# Shaping an antibody interface against PemK

The target is the bacterial growth inhibitor PemK: MASFEQGDVVRVPFPYTNRPTRQARPALVVSKDNAEEGFGLLWVVMITSAENRGWPDDVLIADLAGTGLPVASVIRPAKIATLEVADVSRLGRVPENVRKAVIQAIEKRLS

The starting binder is an antibody Fv: VH: EVTLKESGPALVKPTQTLTLTCTFSGFSLSTSDIGVGWIRQPPGKALEWLANIFFNDTKGYNPSLKNRLTISKDTSKNQVVLTMTNMDPVDTATYYCARVVKLAIDVWGQGTMVTVSS VL: DIQMTQSPSSLSASVGDRVTITCLASEDIYDPVAWYQQKPGKAPKLLIYATDKLQSGVPSRFSGSGSGTDYTLTISSLQPEDFATYYCQQSDVFELTFGGGTKVEIK

Co-folded model of the target and the binder:
Amino acid sequence: MASFEQGDVVRVPFPYTNRPTRQARPALVVSKDNAEEGFGLLWVVMITSAENRGWPDDVLIADLAGTGLPVASVIRPAKIATLEVADVSRLGRVPENVRKAVIQAIEKRLS
Amino acid sequence: EVTLKESGPALVKPTQTLTLTCTFSGFSLSTSDIGVGWIRQPPGKALEWLANIFFNDTKGYNPSLKNRLTISKDTSKNQVVLTMTNMDPVDTATYYCARVVKLAIDVWGQGTMVTVSS
Amino acid sequence: DIQMTQSPSSLSASVGDRVTITCLASEDIYDPVAWYQQKPGKAPKLLIYATDKLQSGVPSRFSGSGSGTDYTLTISSLQPEDFATYYCQQSDVFELTFGGGTKVEIK
């Protein structure tokens, strides 16, 4: 079973359409699930181009090194989804400061 | 000044493999956020995107054609190469290479006409 | 695969007219749309990127808008040099899709 960590940049089928989508797009893993849990689920937040920024809690990814992203992007914590691990492929990782900022933004929305 | 120029055969026979080279100047494909793409246009018809390659070697392919397409780059030569297998007369089109910036195409080559016929 | 349906496929208009061209995506799109102008025998030219941002050197009579599945290019007062074919284009970061084109002709 593939193992993913919080902060991994992944390519996923997009879950926000009213129809099954064939178009894959980038997202950030925000769950801490380990492969040992046996549920095979991930929580992800949407990644979109930086030209689409403007939502209050968007987190900028300016440094693309190691991310596997082709363009400057933002992570959008307000668009969170649950996916099965089997539908996910790894592209890279975000820097620690970006990962922490995203987690903080999510926590703010939950409390 | 940013320019891109397509080169390759003007005539290809059915079933043959087409190889097109894009040679560009005025920018480097090692620069972050930069990609080069290929788009074709059959005579009198709409634009059809074929493939992209980005600075970090990330690639995208038109899903309906992906089994026929391969894109690669040589950053030191400022070149991007597209290979398309099993050519058919319906693939007759003008083929453009172009620079991709911020998910849009800001500079286009002049295009090269490729005719597929016996 | 995303389909982008442009409407109308063609239109006739007079100089000074307000022209509206629509692109409808087959499913919600999450990255911005771009718009291109193409004159016969020439490569396309970028007009609008990021759904509503004007490319450098493009006259302010061009504007873009939209979200979700519905995207629009507007020419507020059509000029003689605006008679051309217009294309929308979406991206999901990795893949691009063009609309079928809208030909704007002189009435």

The site on PemK includes R11, the T21–P26 and T48–N52 segments, and a loop bearing L64, P70 and V71. Numbering is sequential along each chain rather than by an antibody scheme, and residues without a heavy-chain or light-chain label belong to PemK. All structures and binding outcomes here are computed predictions, not laboratory measurements.

Each variant is made from, and compared with, the best design so far, called the working design.

## Heavy-chain D33Y and light-chain V93D

Heavy-chain D33, in CDR-H1, hydrogen-bonds to the A72 backbone, while light-chain V93, in CDR-L3, rests against P26 and P70. Would tyrosine and aspartate, respectively, be an upgrade?

No, the prediction is a large downgrade, with no reliable bound arrangement. Placing a charge against two nonpolar prolines is plausibly costly, though the bulky tyrosine could also be responsible.

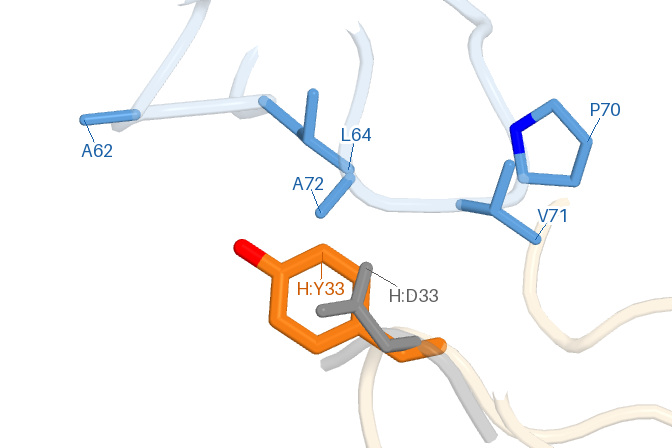
Heavy-chain D33Y near P70, V71 and A72, with the old side chain gray, the new one orange and target residues blue. These views use one predicted model apiece and draw its polar contacts as dashes; the text follows the consensus of the predictions, so the two can differ.

## Heavy-chain N56H and light-chain Y30F

Heavy-chain N56, in CDR-H2, hydrogen-bonds to the L69 backbone. Light-chain Y30, in CDR-L1, lies against Y16, R25 and M46, its backbone bonding to T48 and N52. Will histidine and phenylalanine engage PemK more strongly?

No, less strongly, as modelled. The binder's placement becomes uncertain, so contacts cannot show which replacement matters.

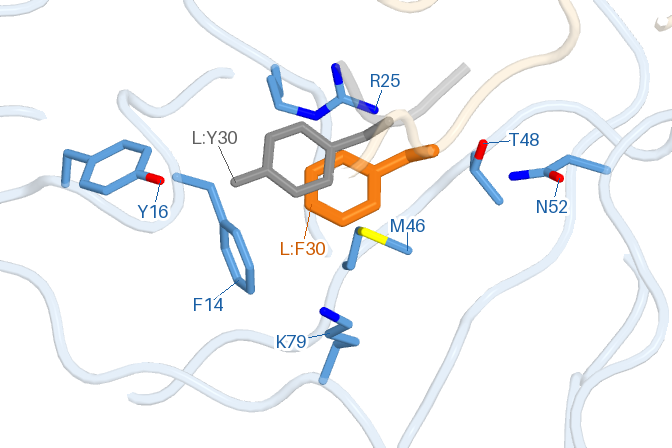
Light-chain Y30F beside Y16, R25 and M46.

## Heavy-chain F55Q and L103F

Heavy-chain F55, in CDR-H2, covers L64 and P70, and heavy-chain L103, in CDR-H3, meets V71. Is the variant with glutamine and phenylalanine a stronger binder?

No, it is predicted to be far weaker, and its docking is unresolved. Glutamine probably suits the hydrophobic loop poorly, but the larger ring beside V71 may contribute.

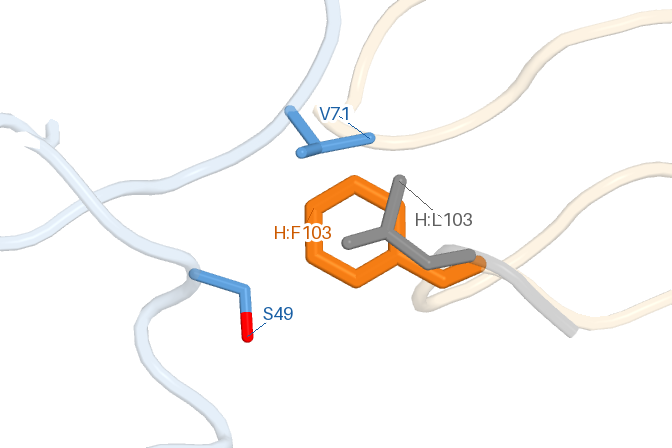
Heavy-chain L103F near S49 and V71.

## Light-chain A50Y

Light-chain A50, in CDR-L2, only grazes E51. How does tyrosine change binding?

It erodes predicted binding. The ring settles against E51, while the salt bridge from heavy-chain K102 to that glutamate disappears. The added packing apparently does not repay the lost charge pair. The starting binder remains the working design.

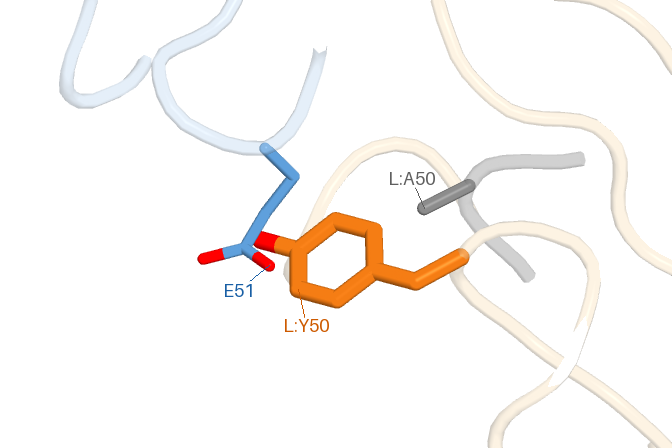
Light-chain A50Y beside E51.

## Light-chain Y30D and P32L

In CDR-L1, light-chain Y30 leans on Y16, R25 and M46, and light-chain P32 on N52. How do aspartate and leucine alter the interaction?

The modelled interaction is enhanced. Aspartate forms salt bridges with R76 and K79, and leucine touches S49 and N52. Light-chain K53 and D92 gain bridges to E51 and R25, respectively, although light-chain E95 loses its bridge to R11. An acid likely complements this basic patch, but either replacement could contribute. Both enter the working design.

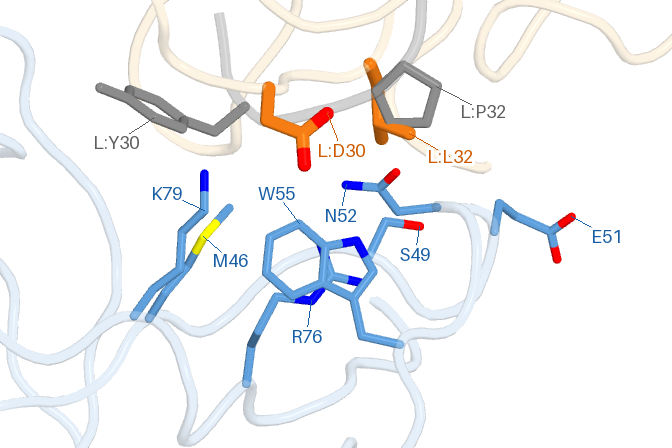
Light-chain Y30D and P32L among S49, N52, R76 and K79.

## Light-chain D92N

Light-chain D92, in CDR-L3, now lies against R25 and forms a salt bridge with it. Suppose asparagine takes its place: is that an upgrade?

Yes, a predicted upgrade. Asparagine stays against R25 and hydrogen-bonds to Q23 and the A24 backbone, which light-chain E95 also reaches. Unlike aspartate, an amide can donate hydrogen bonds, which may outweigh the lost charge. The replacement is kept.

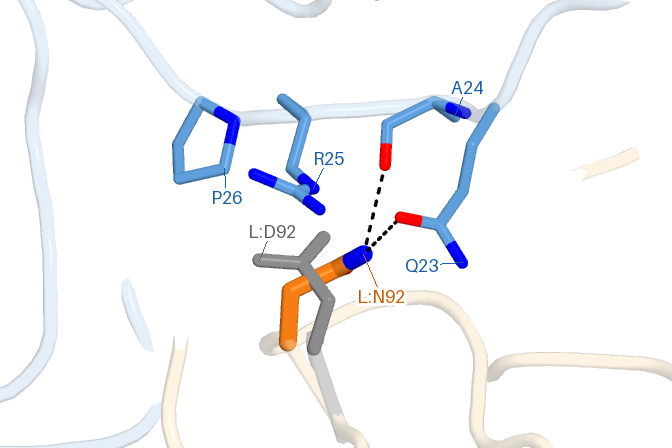
Light-chain D92N alongside Q23, A24 and R25.

## Heavy-chain F54Q and light-chain D28Y

Heavy-chain F54, in CDR-H2, sits on P70, while light-chain D28, in CDR-L1, just brushes F14. Will glutamine and tyrosine let the binder engage more strongly?

No, far less strongly in the prediction. Glutamine still meets P70, but heavy-chain F55 and N56 lose contact with it. Tyrosine makes only glancing contacts, though light-chain D30 gains bonds to R25 and T48. The phenylalanine may help seat CDR-H2, but its role is not isolated.

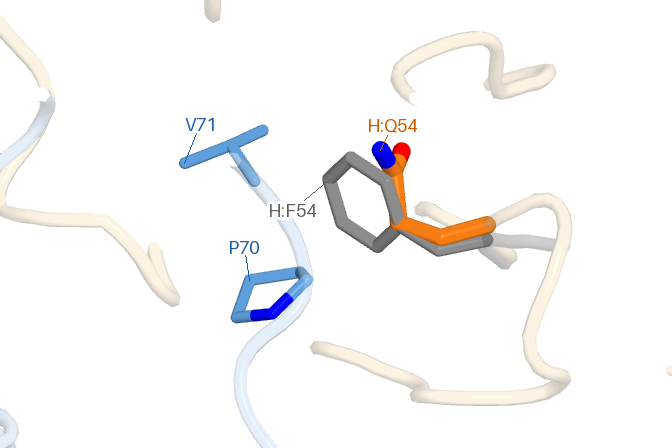
Heavy-chain F54Q beside P70 and V71.

## Light-chain F94Q

Light-chain F94, in CDR-L3, nestles among R11, A24, R25, P26 and L91. Is the glutamine variant stronger than the working design?

No, it is computed to be far weaker, with no dependable placement. A flexible, polar side chain probably cannot replace a broad ring against these nonpolar groups and arginine stems.

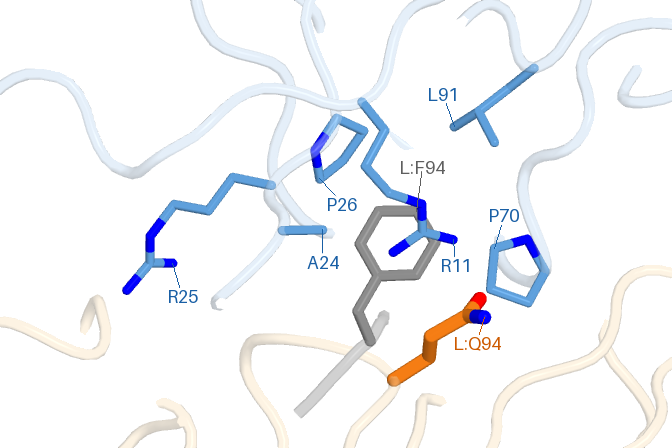
Light-chain F94Q among R11, P26 and L91.

## Heavy-chain F54K and light-chain D30Y

Heavy-chain F54 contacts P70, and light-chain D30 pairs with R76 and K79. What do lysine and tyrosine do to binding?

They sharply erode predicted binding and leave the complex poorly defined. Tyrosine cannot retain the salt bridges, but it allowed a defined complex in the starting binder, so a charge beside P70 may add to the damage.

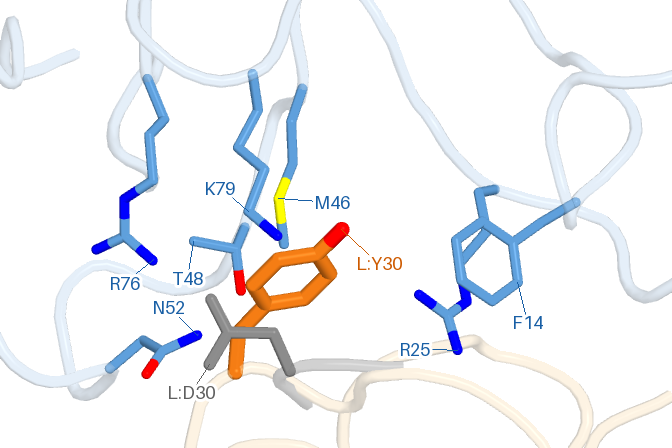
Light-chain D30Y near R25, R76 and K79, with the variant laid onto the earlier design's pose.

## Heavy-chain N56W

Heavy-chain N56 bonds to the L69 backbone and touches P70. How does tryptophan alter the interaction?

The modelled interaction is greatly diminished. Tryptophan gives up both contacts for one with A65, and heavy-chain F55 comes away from L64 and P70. The ring seems too large for a position suited to a compact hydrogen-bonding group.

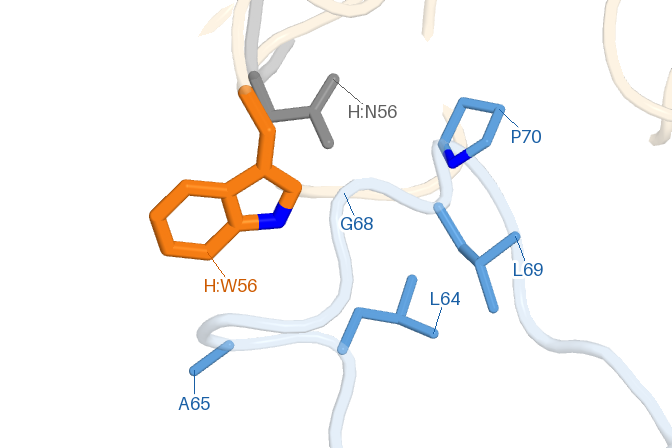
Heavy-chain N56W near A65, L69 and P70.

## Heavy-chain K102R and L103F

In CDR-H3, heavy-chain K102 forms a salt bridge with E51, and heavy-chain L103 touches V71. Would arginine and phenylalanine be an upgrade?

No, a predicted downgrade. Arginine touches E51 without bridging to it. Phenylalanine reaches V71 and S49, while light-chain L32 loses S49. Despite new heavy-chain contacts with R11, T21 and R22, the larger pair probably fits less well.

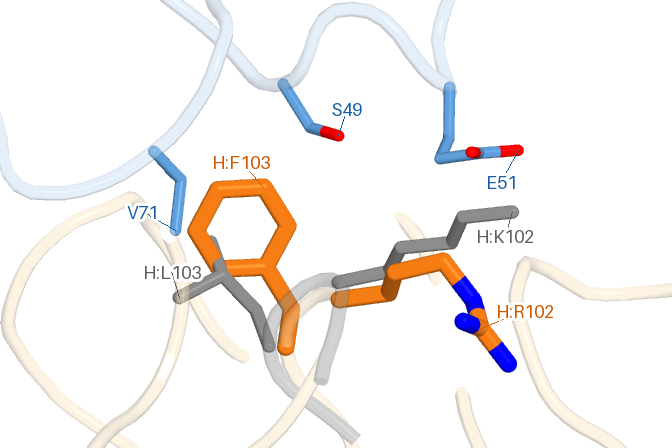
Heavy-chain K102R and L103F beside S49, E51 and V71.

## Heavy-chain D33G and light-chain I29F

Heavy-chain D33 touches V71 and bonds to the A72 backbone, while light-chain I29, in CDR-L1, scarcely reaches F14 and R25. Will glycine and phenylalanine make the binder engage more strongly?

Yes, more strongly, as modelled. Phenylalanine lies against F14, and its backbone bonds to R25. Glycine gives up the A72 bond, while heavy-chain K59 gains one to R11 and contacts form around R22. Aromatic packing is a plausible cause, though glycine's flexibility may also help. Both replacements join the working design.

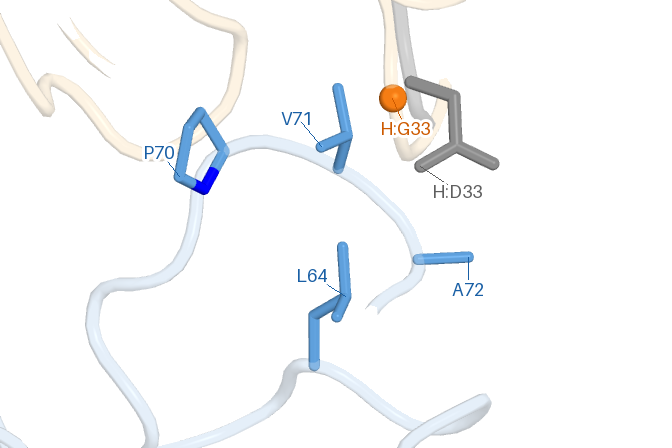
Heavy-chain D33G near P70, V71 and A72.

## Heavy-chain K59E and light-chain T97Y

Heavy-chain K59, in CDR-H2, bonds through its backbone to R11, and light-chain T97, in CDR-L3, hydrogen-bonds to Q23. Is the variant with glutamate and tyrosine stronger?

No, it is predicted to be weaker. Glutamate keeps the backbone bond but forms no salt bridge with R11. Tyrosine merely rests on Q23, and light-chain D1 loses its bond to that residue's backbone. Disrupted hydrogen bonding around Q23 may explain the decline.

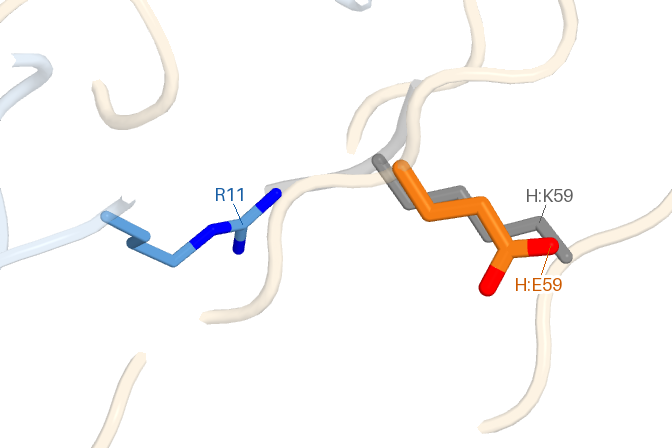
Heavy-chain K59E beside R11.

## Light-chain D30L

Light-chain D30 now forms salt bridges with R25, R76 and K79, plus backbone bonds to T48 and N52. How does leucine change binding?

It erodes computed binding. Leucine only skims N52, and light-chain D31 loses its bond to the S49 backbone. This single replacement supports the inference that negative charge matters here.

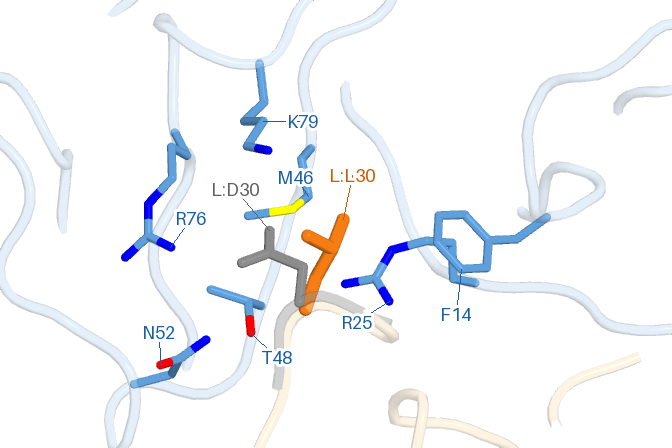
Light-chain D30L among R25, N52, R76 and K79.

## Heavy-chain F54L and T58S

Heavy-chain F54 and T58 both contact P70 from CDR-H2, and the threonine also bonds to the G68 backbone. How do leucine and serine alter the interaction?

The predicted interaction is greatly diminished, and no trustworthy arrangement emerges. Both replacements are conservative, but together they may remove too much surface around P70. Neither is kept.

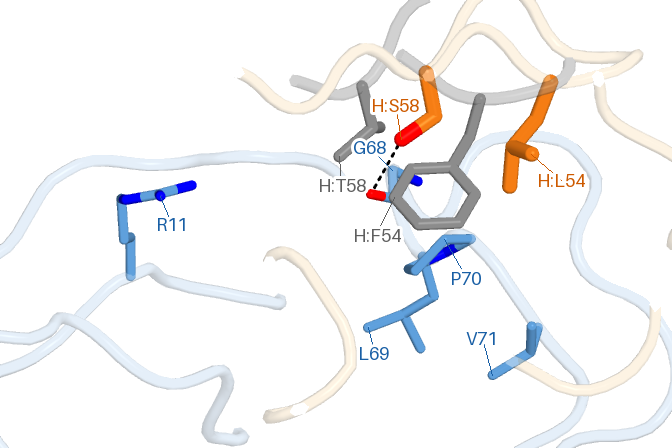
Heavy-chain F54L and T58S near G68, P70 and V71.

## What PemK wants from a binder

The best design carries heavy-chain D33G and light-chain I29F, Y30D, P32L and D92N. It is predicted to bind far better than the start, with a confidently modelled interface.

Its sequence is: VH: EVTLKESGPALVKPTQTLTLTCTFSGFSLSTSGIGVGWIRQPPGKALEWLANIFFNDTKGYNPSLKNRLTISKDTSKNQVVLTMTNMDPVDTATYYCARVVKLAIDVWGQGTMVTVSS VL: DIQMTQSPSSLSASVGDRVTITCLASEDFDDLVAWYQQKPGKAPKLLIYATDKLQSGVPSRFSGSGSGTDYTLTISSLQPEDFATYYCQQSNVFELTFGGGTKVEIK

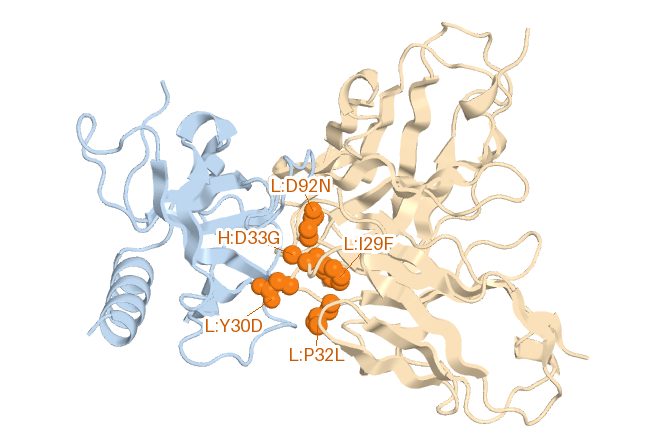
The final complex, with PemK pale blue, the binder pale orange and side chains that differ from the start as orange spheres.

On the light chain, the predictions favor an acid at position 30 facing R25, R76 and K79, a neutral amide at 92 beside A24, and phenylalanine at 94 against P26 and L91. Single replacements support each choice. Phenylalanine at 29 and leucine at 32 are favored only as members of pairs, as is heavy-chain glycine at 33.

On the heavy chain, they favor a compact asparagine at 56 for the L69 backbone. Less direct evidence supports keeping phenylalanines at 54 and 55 and threonine at 58 around P70, lysine at 102 for E51, and leucine at 103 for V71.

The predictions discourage trading hydrophobic contacts around P26 and P70 for polar or smaller groups, and adding bulk that breaks the bonds to L69, E51 or Q23.